# Reading a nanobody interface on a DUF370 protein

The starting design is a 119-residue nanobody that sets all three of its CDR loops against a DUF370 domain-containing protein from Bacillales.

Target sequence: MFIHLGGEKIIRAAELIAIFDLSMEKTSKISKQFISHAEKEKKIEMIGEEDSKSLVVTINKIYYSPISSSTLKKRAHQLWMN

Starting nanobody: QVQLVESGGGLVQAGGSLRLSCGASGTIRSFYAMGWYRQASGKQRELVASIKLIGVIDYADSVKGRFTISRDNAKNTVYLQMNSLKPEDTAVYYCKATTYRPGEPIDYWGQGTQVTVSS

Modelled complex:
Amino acid sequence: MFIHLGGEKIIRAAELIAIFDLSMEKTSKISKQFISHAEKEKKIEMIGEEDSKSLVVTINKIYYSPISSSTLKKRAHQLWMN
Amino acid sequence: QVQLVESGGGLVQAGGSLRLSCGASGTIRSFYAMGWYRQASGKQRELVASIKLIGVIDYADSVKGRFTISRDNAKNTVYLQMNSLKPEDTAVYYCKATTYRPGEPIDYWGQGTQVTVSS
Repeated sequence: MFIHLGGEKIIRAAELIAIFDLSMEKTSKISKQFISHAEKEKKIEMIGEEDSKSLVVTINKIYYSPISSSTLKKRAHQLWMN
Repeated sequence: QVQLVESGGGLVQAGGSLRLSCGASGTIRSFYAMGWYRQASGKQRELVASIKLIGVIDYADSVKGRFTISRDNAKNTVYLQMNSLKPEDTAVYYCKATTYRPGEPIDYWGQGTQVTVSS
């Protein structure tokens, strides 16, 4: 089971940990230390050159996706229910 | 291609204020982070302030409480409000913008703008 994150990026649904909206009010929930660790380990990827709408945390990497968090959450919810 | 254009530098007396601006132009519409570095004569370039797309802000200890970084993502512009300036803030200030292509960070630098703080 796979989730499309935009561009050519596809992940396994089992790798998905969290999806965050990049609107101003939601980013305070993301740990500064967590992000700093991902930077040191080179585990960050921005998908495409378009404006990022969501941050997707997986087991292996953090992705900045041009697809909205609501769309990605709906995709993930449907896969987990099946 | 990305081009960073700084403005707002100049000569100011100690205790004064300046506001630096840096606009990004080119094909990239989203930057992971933008920020300001500075390099005084004979010294290494050092971080002054950075702001990430997710809102995480970092300041050098020497500027905390005096400098404020802000970002306008719609304009791809970052600002540095510099208050209570001291002679030791004299340096060339460089804008930096960072994006991540698959697997790697890519940094873009401006040409720098001189800030001189006199006694």

Residues are numbered sequentially along each chain, not by an antibody scheme. Every structure here is computed, and each change in binding is a model's prediction rather than a measurement.

In CDR1, the binder's Ile28, Arg29 and Ser30 follow a target loop containing Glu49 and Asp51, while Tyr32 meets the target's Glu39, Ile44 and Tyr64. In CDR2, Leu53 and Ile54 lean on target Tyr64, and Lys52 and Asp58 form salt bridges with target Glu39 and Lys32, respectively. CDR3 lays Tyr100 and Pro102 along the target strand from Ile44 to Met46.

Each variant is built on, and compared with, the best design so far, called the baseline.

## 1. What does Y32W do in CDR1?

Result: The variant is predicted to bind better. Like tyrosine, Trp32 hydrogen-bonds to the target's Glu39 and rests against Glu39, Ile44 and Tyr64. Its broader ring may cover this partly hydrophobic patch more fully while still supplying a hydrogen-bond donor.

Elsewhere, binder Thr27 gains a hydrogen bond to target Glu49 and Arg29 reaches Glu50, while Ile54 loses target Ile30 and Tyr100 loses Glu45. Y32W joins the baseline.

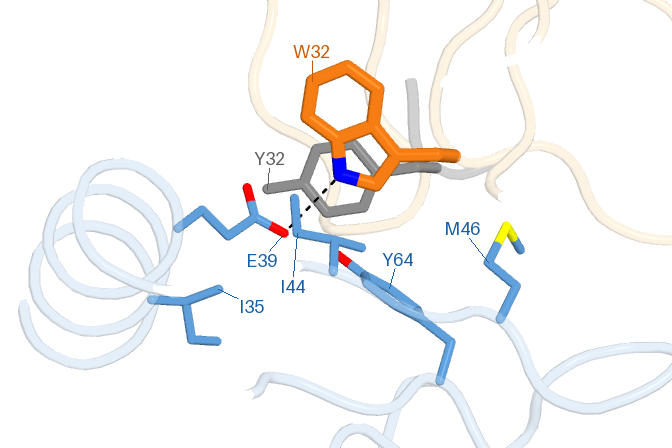
Y32W among target Glu39, Ile44 and Tyr64, with the old side chain gray, the new one orange and the target blue. Throughout, dashed lines are the polar contacts of just the one model drawn; the text counts only contacts that most of the models share.

## 2. How do W32K and P102N fare together?

Result: The pair is expected to hurt. Binder Lys32 makes a salt bridge with target Glu39 and still reaches Ile44 and Tyr64, but it lacks tryptophan's flat surface. In CDR3, Asn102 gives up proline's contact with target Glu45. Either loss could outweigh the new charge pair, and the baseline stands.

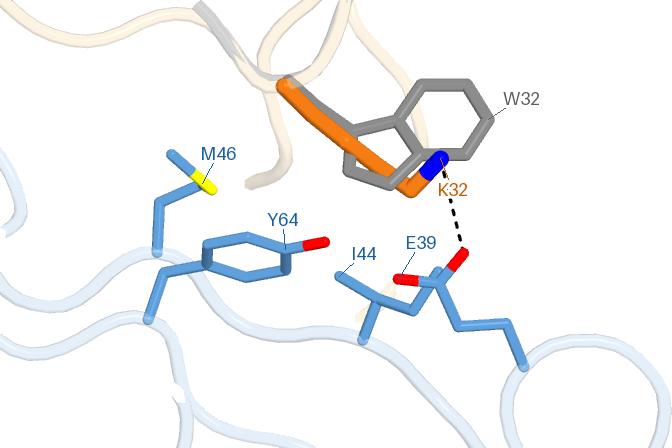
W32K beside target Glu39, Ile44 and Tyr64.

## 3. What happens with Y100W in CDR3?

Result: This substitution is predicted to be very harmful. Tyr100 lies against the target's Ile44, but with tryptophan the model cannot place the nanobody reliably. The larger ring may be a poor fit beside the target strand, so tyrosine stays.

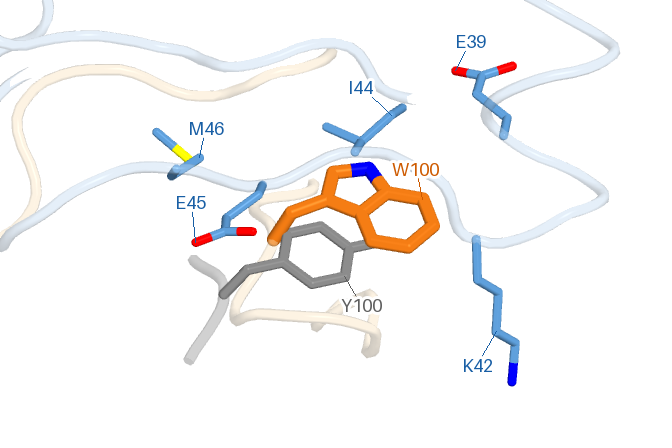
Y100W near target Ile44, Glu45 and Met46.

## 4. What about T99M, one position earlier?

Result: The variant is predicted to bind much worse. The binder's Thr99 only grazes target Met46, and methionine leaves the docking uncertain. So faint a contact hardly explains the drop, though a long side chain might disturb the shape of CDR3. The substitution is dropped.

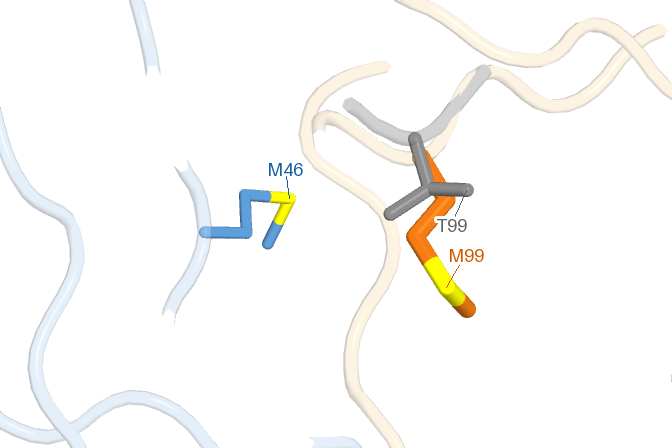
T99M near target Met46, with the variant laid onto the earlier design's pose.

## 5. How does CDR1 respond to I28V and S30L?

Result: Together they are expected to hurt badly. In the baseline, Ile28 touches target Glu49, while Ser30 sits against Asp51 and hydrogen-bonds to the backbone of target Ser52. Valine shortens the first side chain, and leucine replaces a hydroxyl with hydrophobic bulk beside an acidic loop. No dependable pose emerges to tell their effects apart, and neither is kept.

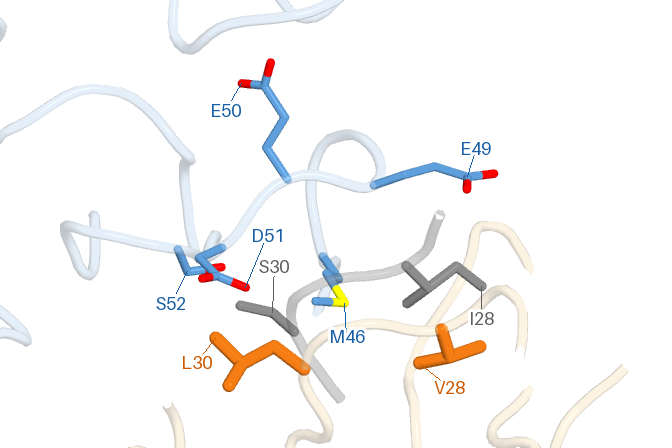
S30L and I28V along target Glu49, Glu50, Asp51 and Ser52.

## 6. What comes of S30G with L53I?

Result: Binding is predicted to be far worse, with no trustworthy placement. Glycine removes the binder hydroxyl that can bond to target Ser52. In CDR2, isoleucine moves the branch point of Leu53, which rests on target Tyr64. Lost hydrogen bonding or altered packing could be responsible, and the baseline is unchanged.

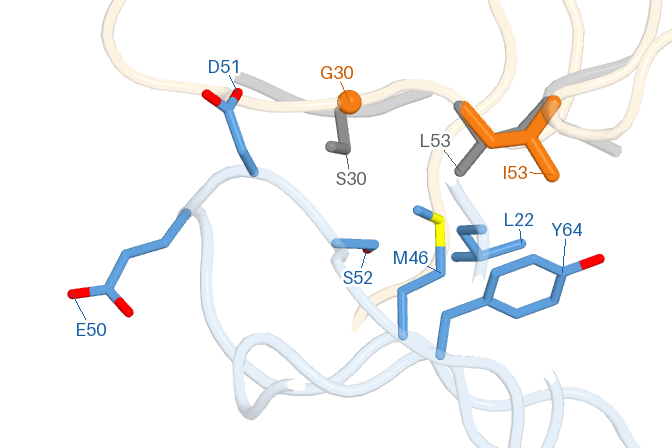
L53I and S30G near target Asp51, Ser52 and Tyr64, with the variant laid onto the earlier design's pose.

## 7. What do G103N and E104S do to CDR3?

Result: This pair is predicted to be strongly harmful and is set aside. The binder's Gly103 just brushes target Ile44, and Glu104 has no consistent partner, so the contacts say little about why the pose becomes unreliable. One possibility is that the loop needs glycine's backbone freedom.

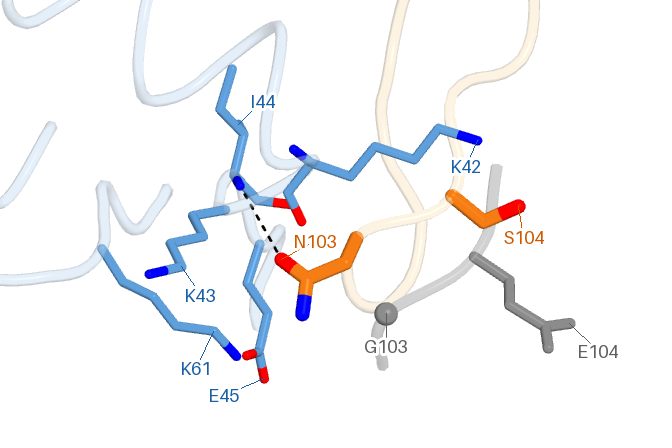
G103N and E104S near target Lys42, Lys43, Ile44 and Glu45.

## 8. Where do R29V and I54T lead?

Result: The variant is expected to bind much worse, and its position on the target is uncertain. Baseline Arg29 makes a backbone-to-backbone hydrogen bond with target Glu49, lies along Glu50 and Asp51, and forms a salt bridge with Asp51. Ile54 nestles against target Ile35 and Tyr64.

Valine removes a positive charge from beside the acidic loop, and threonine brings polarity to a hydrophobic contact. Either could be costly, and both are discarded.

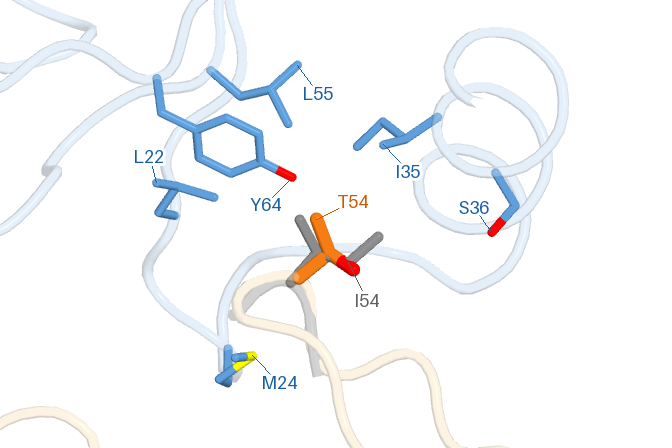
I54T near target Leu22, Ile35 and Tyr64.

## 9. How does Y100L compare?

Result: Leucine is predicted to be very harmful here. It could in principle suit the target's hydrophobic Ile44, which Tyr100 contacts, yet the model finds no convincing arrangement. Since tryptophan also fares badly, the position seems to need something close to tyrosine's particular shape. Tyr100 remains.

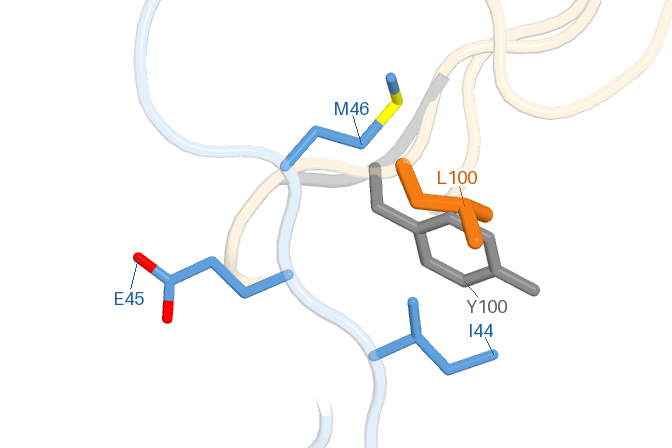
Y100L beside target Ile44, Glu45 and Met46.

## 10. What does V56I change in CDR2?

Result: The substitution is expected to hurt a great deal. Binder Val56 touches Lys32 on a target helix, and adding a single carbon leaves the complex without a reliable pose. Space may be tight there, although no clash is established. The baseline keeps valine.

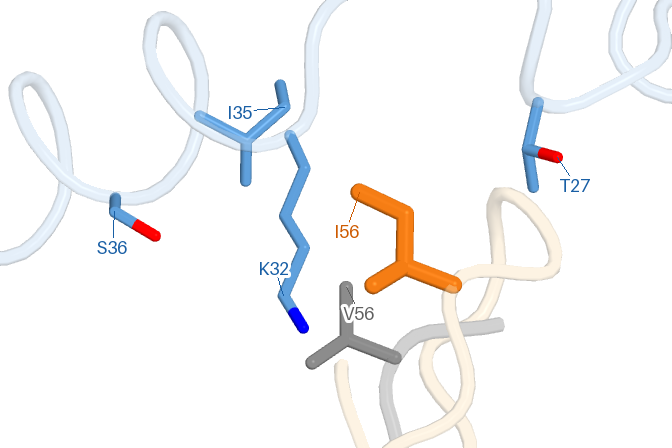
V56I near target Lys32, Ile35 and Ser36.

## 11. What is the effect of S30R plus W32R?

Result: The variant is predicted to bind far worse and is not kept. Arginines might seem suited to target Asp51 and Glu39, which binder Ser30 and Trp32 contact. However, they replace a compact hydroxyl and a broad ring, and the docking becomes doubtful. Opposite charge alone appears to be insufficient.

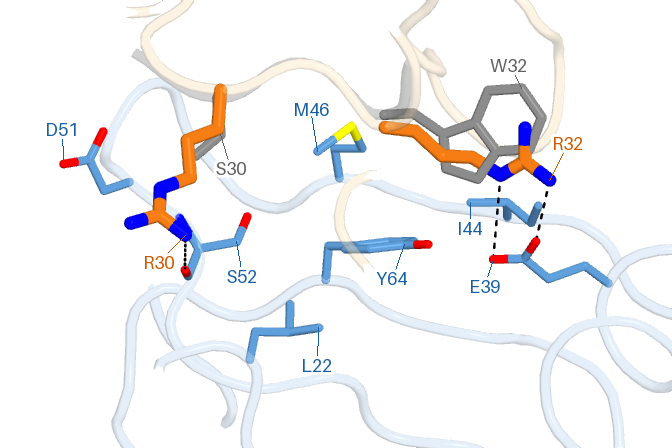
W32R and S30R near target Glu39, Asp51, Ser52 and Tyr64.

## 12. How do T98I and T99N play out in CDR3?

Result: The pair is predicted to be helpful. Binder position 98 has no lasting target contact before or after, and Asn99 loses threonine's faint touch on target Met46.

The gains appear in CDR1, where Arg29 now rests against target Glu49 and Ser30 trades packing for a hydrogen bond with Asp51. Binder Glu104 also comes near Glu49, a potentially repulsive pairing. The benefit may be indirect, through loop shape, and cannot be assigned to either substitution alone. Both enter the baseline.

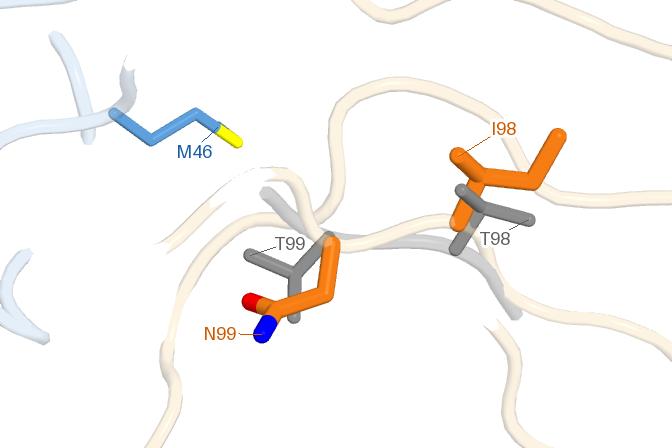
T99N and T98I with target Met46.

## 13. What does F31Y do?

Result: It is predicted to be harmless, leaving binding about the same. Either ring at this CDR1 position only skims target Met46, so the added hydroxyl seems to have little to do. Binder Ser30 loses its hydrogen bond to target Asp51 with no evident cost. The baseline retains Phe31.

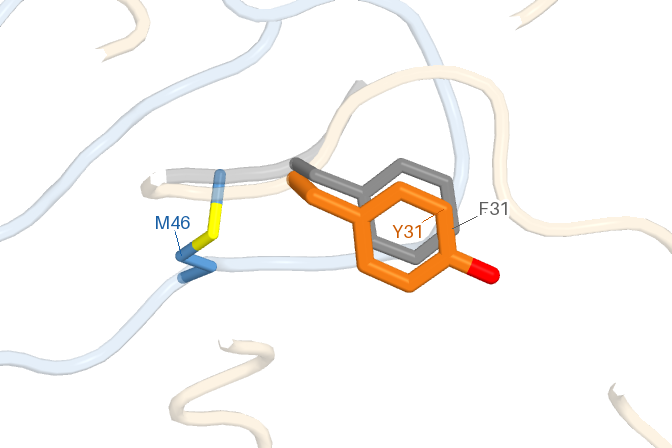
F31Y beside target Met46.

## 14. What follows from A33E in CDR1?

Result: The variant is predicted to bind worse. Neither alanine nor glutamate holds a contact with the target, but other binder residues change partners. Arg101 gains a salt bridge with target Glu49 while losing its contact with Met46 and its hydrogen bond to the Gly48 backbone. Ser30 loses its bond to Asp51.

The new acid may draw Arg101 out of a better arrangement. Ala33 stays.

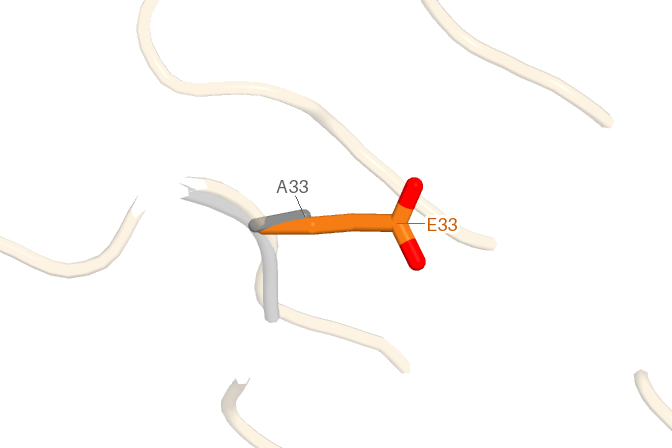
A33E, with no target residue close enough to be drawn.

## 15. How is I28Y received?

Result: No real change in binding is expected. Tyr28 lies against target Glu49, as isoleucine does. Binder Thr27 swaps its hydrogen bond to Glu49 for simple packing, while Arg29 loses its packing there and the like-charged Glu104 is no longer close by. These shifts may roughly cancel, and Ile28 is retained.

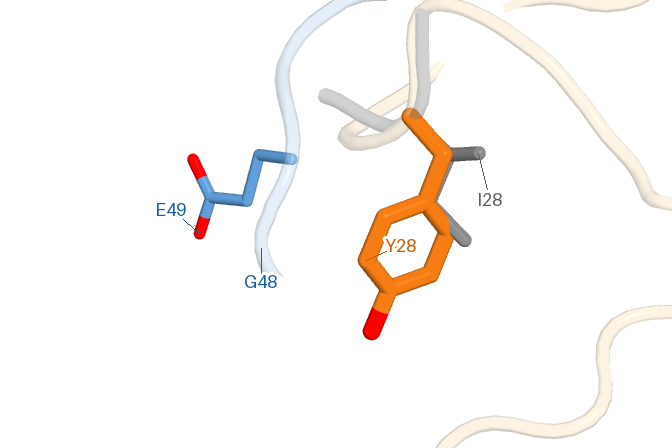
I28Y beside target Gly48 and Glu49.

## 16. What do N99T and Y100I do together?

Result: They are expected to hurt severely, leaving no credible pose. N99T restores the starting residue at a position that makes no regular contact. Y100I replaces a residue that meets target Ile44 and shares a backbone hydrogen bond with Met46. The earlier variants make tyrosine's loss the likelier cause, though this pair cannot prove it. Neither goes forward.

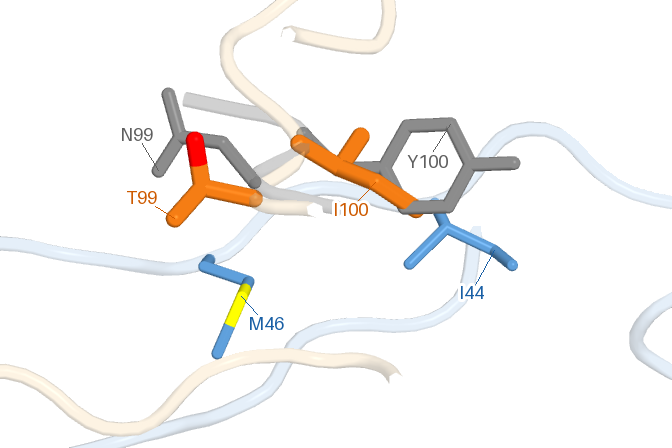
Y100I and N99T near target Ile44 and Met46.

## 17. What about W32F with Y100A?

Result: The variant is predicted to bind much worse. Phe32 still meets target Glu39, Ile44 and Tyr64, but cannot make tryptophan's hydrogen bonds to Glu39 and Tyr64. Ala100 keeps the Ile44 contact and the backbone bond to Met46, though with far less surface. Binder Val56 also loses touch with target Lys32. Keeping most of the same neighbors is apparently not enough, and the baseline holds.

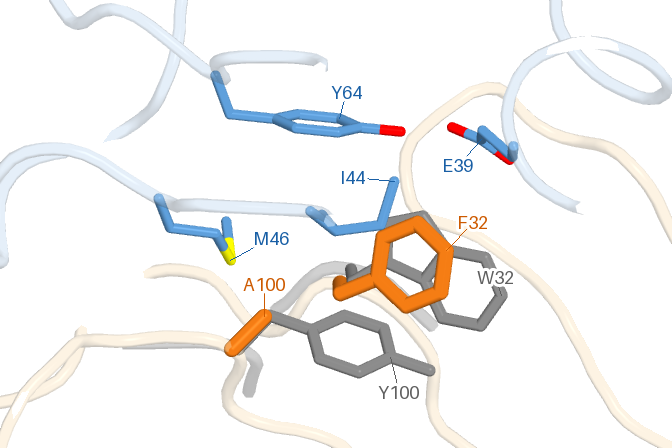
W32F and Y100A among target Glu39, Ile44, Met46 and Tyr64.

## The final design

The best design is variant 12, carrying Y32W, T98I and T99N. It is predicted to bind far better than the start, with moderate confidence in the modelled interface.

Final nanobody: QVQLVESGGGLVQAGGSLRLSCGASGTIRSFWAMGWYRQASGKQRELVASIKLIGVIDYADSVKGRFTISRDNAKNTVYLQMNSLKPEDTAVYYCKAINYRPGEPIDYWGQGTQVTVSS

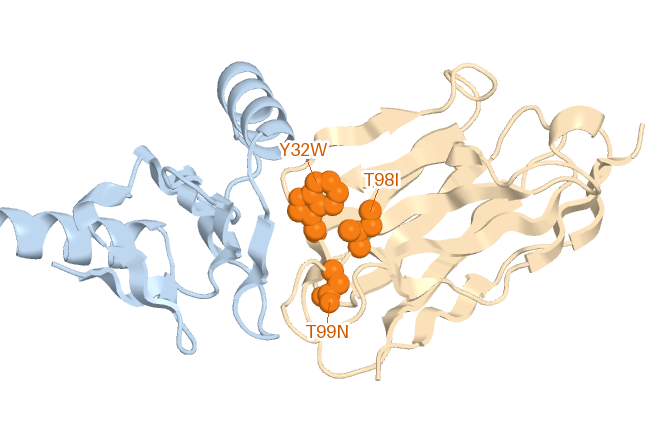
The final complex, with the target pale blue, the binder pale orange and side chains that differ from the start as orange spheres.

## What this target wants

The predictions favor a broad aromatic hydrogen-bond donor at binder position 32, with tryptophan spanning target Glu39, Ile44 and Tyr64. They also favor tyrosine at 100, beside target Ile44 and Met46, where every variant with a replacement is predicted to bind much worse.

In CDR2, the favored design sets hydrophobic Leu53 and Ile54 against the target's Tyr64 and Ile35 patch, compact Val56 against target Lys32, and positive Lys52 against Glu39. The acidic target loop is met by the binder's Arg29 and small, polar Ser30, while Arg101 reaches Met46 and Gly48. Of these residues, only Val56 is changed on its own, so the others' individual roles are less certain.

Away from direct contact, the predictions favor Ile98 and Asn99 as a pair, and they tolerate tyrosine at 28 or 31. They argue against methionine at 99, glutamate at 33, isoleucine at 56 and changing Gly103 and Glu104 together. They also discourage giving up a well-fitted side chain merely to face the target's acidic residues with a positive charge.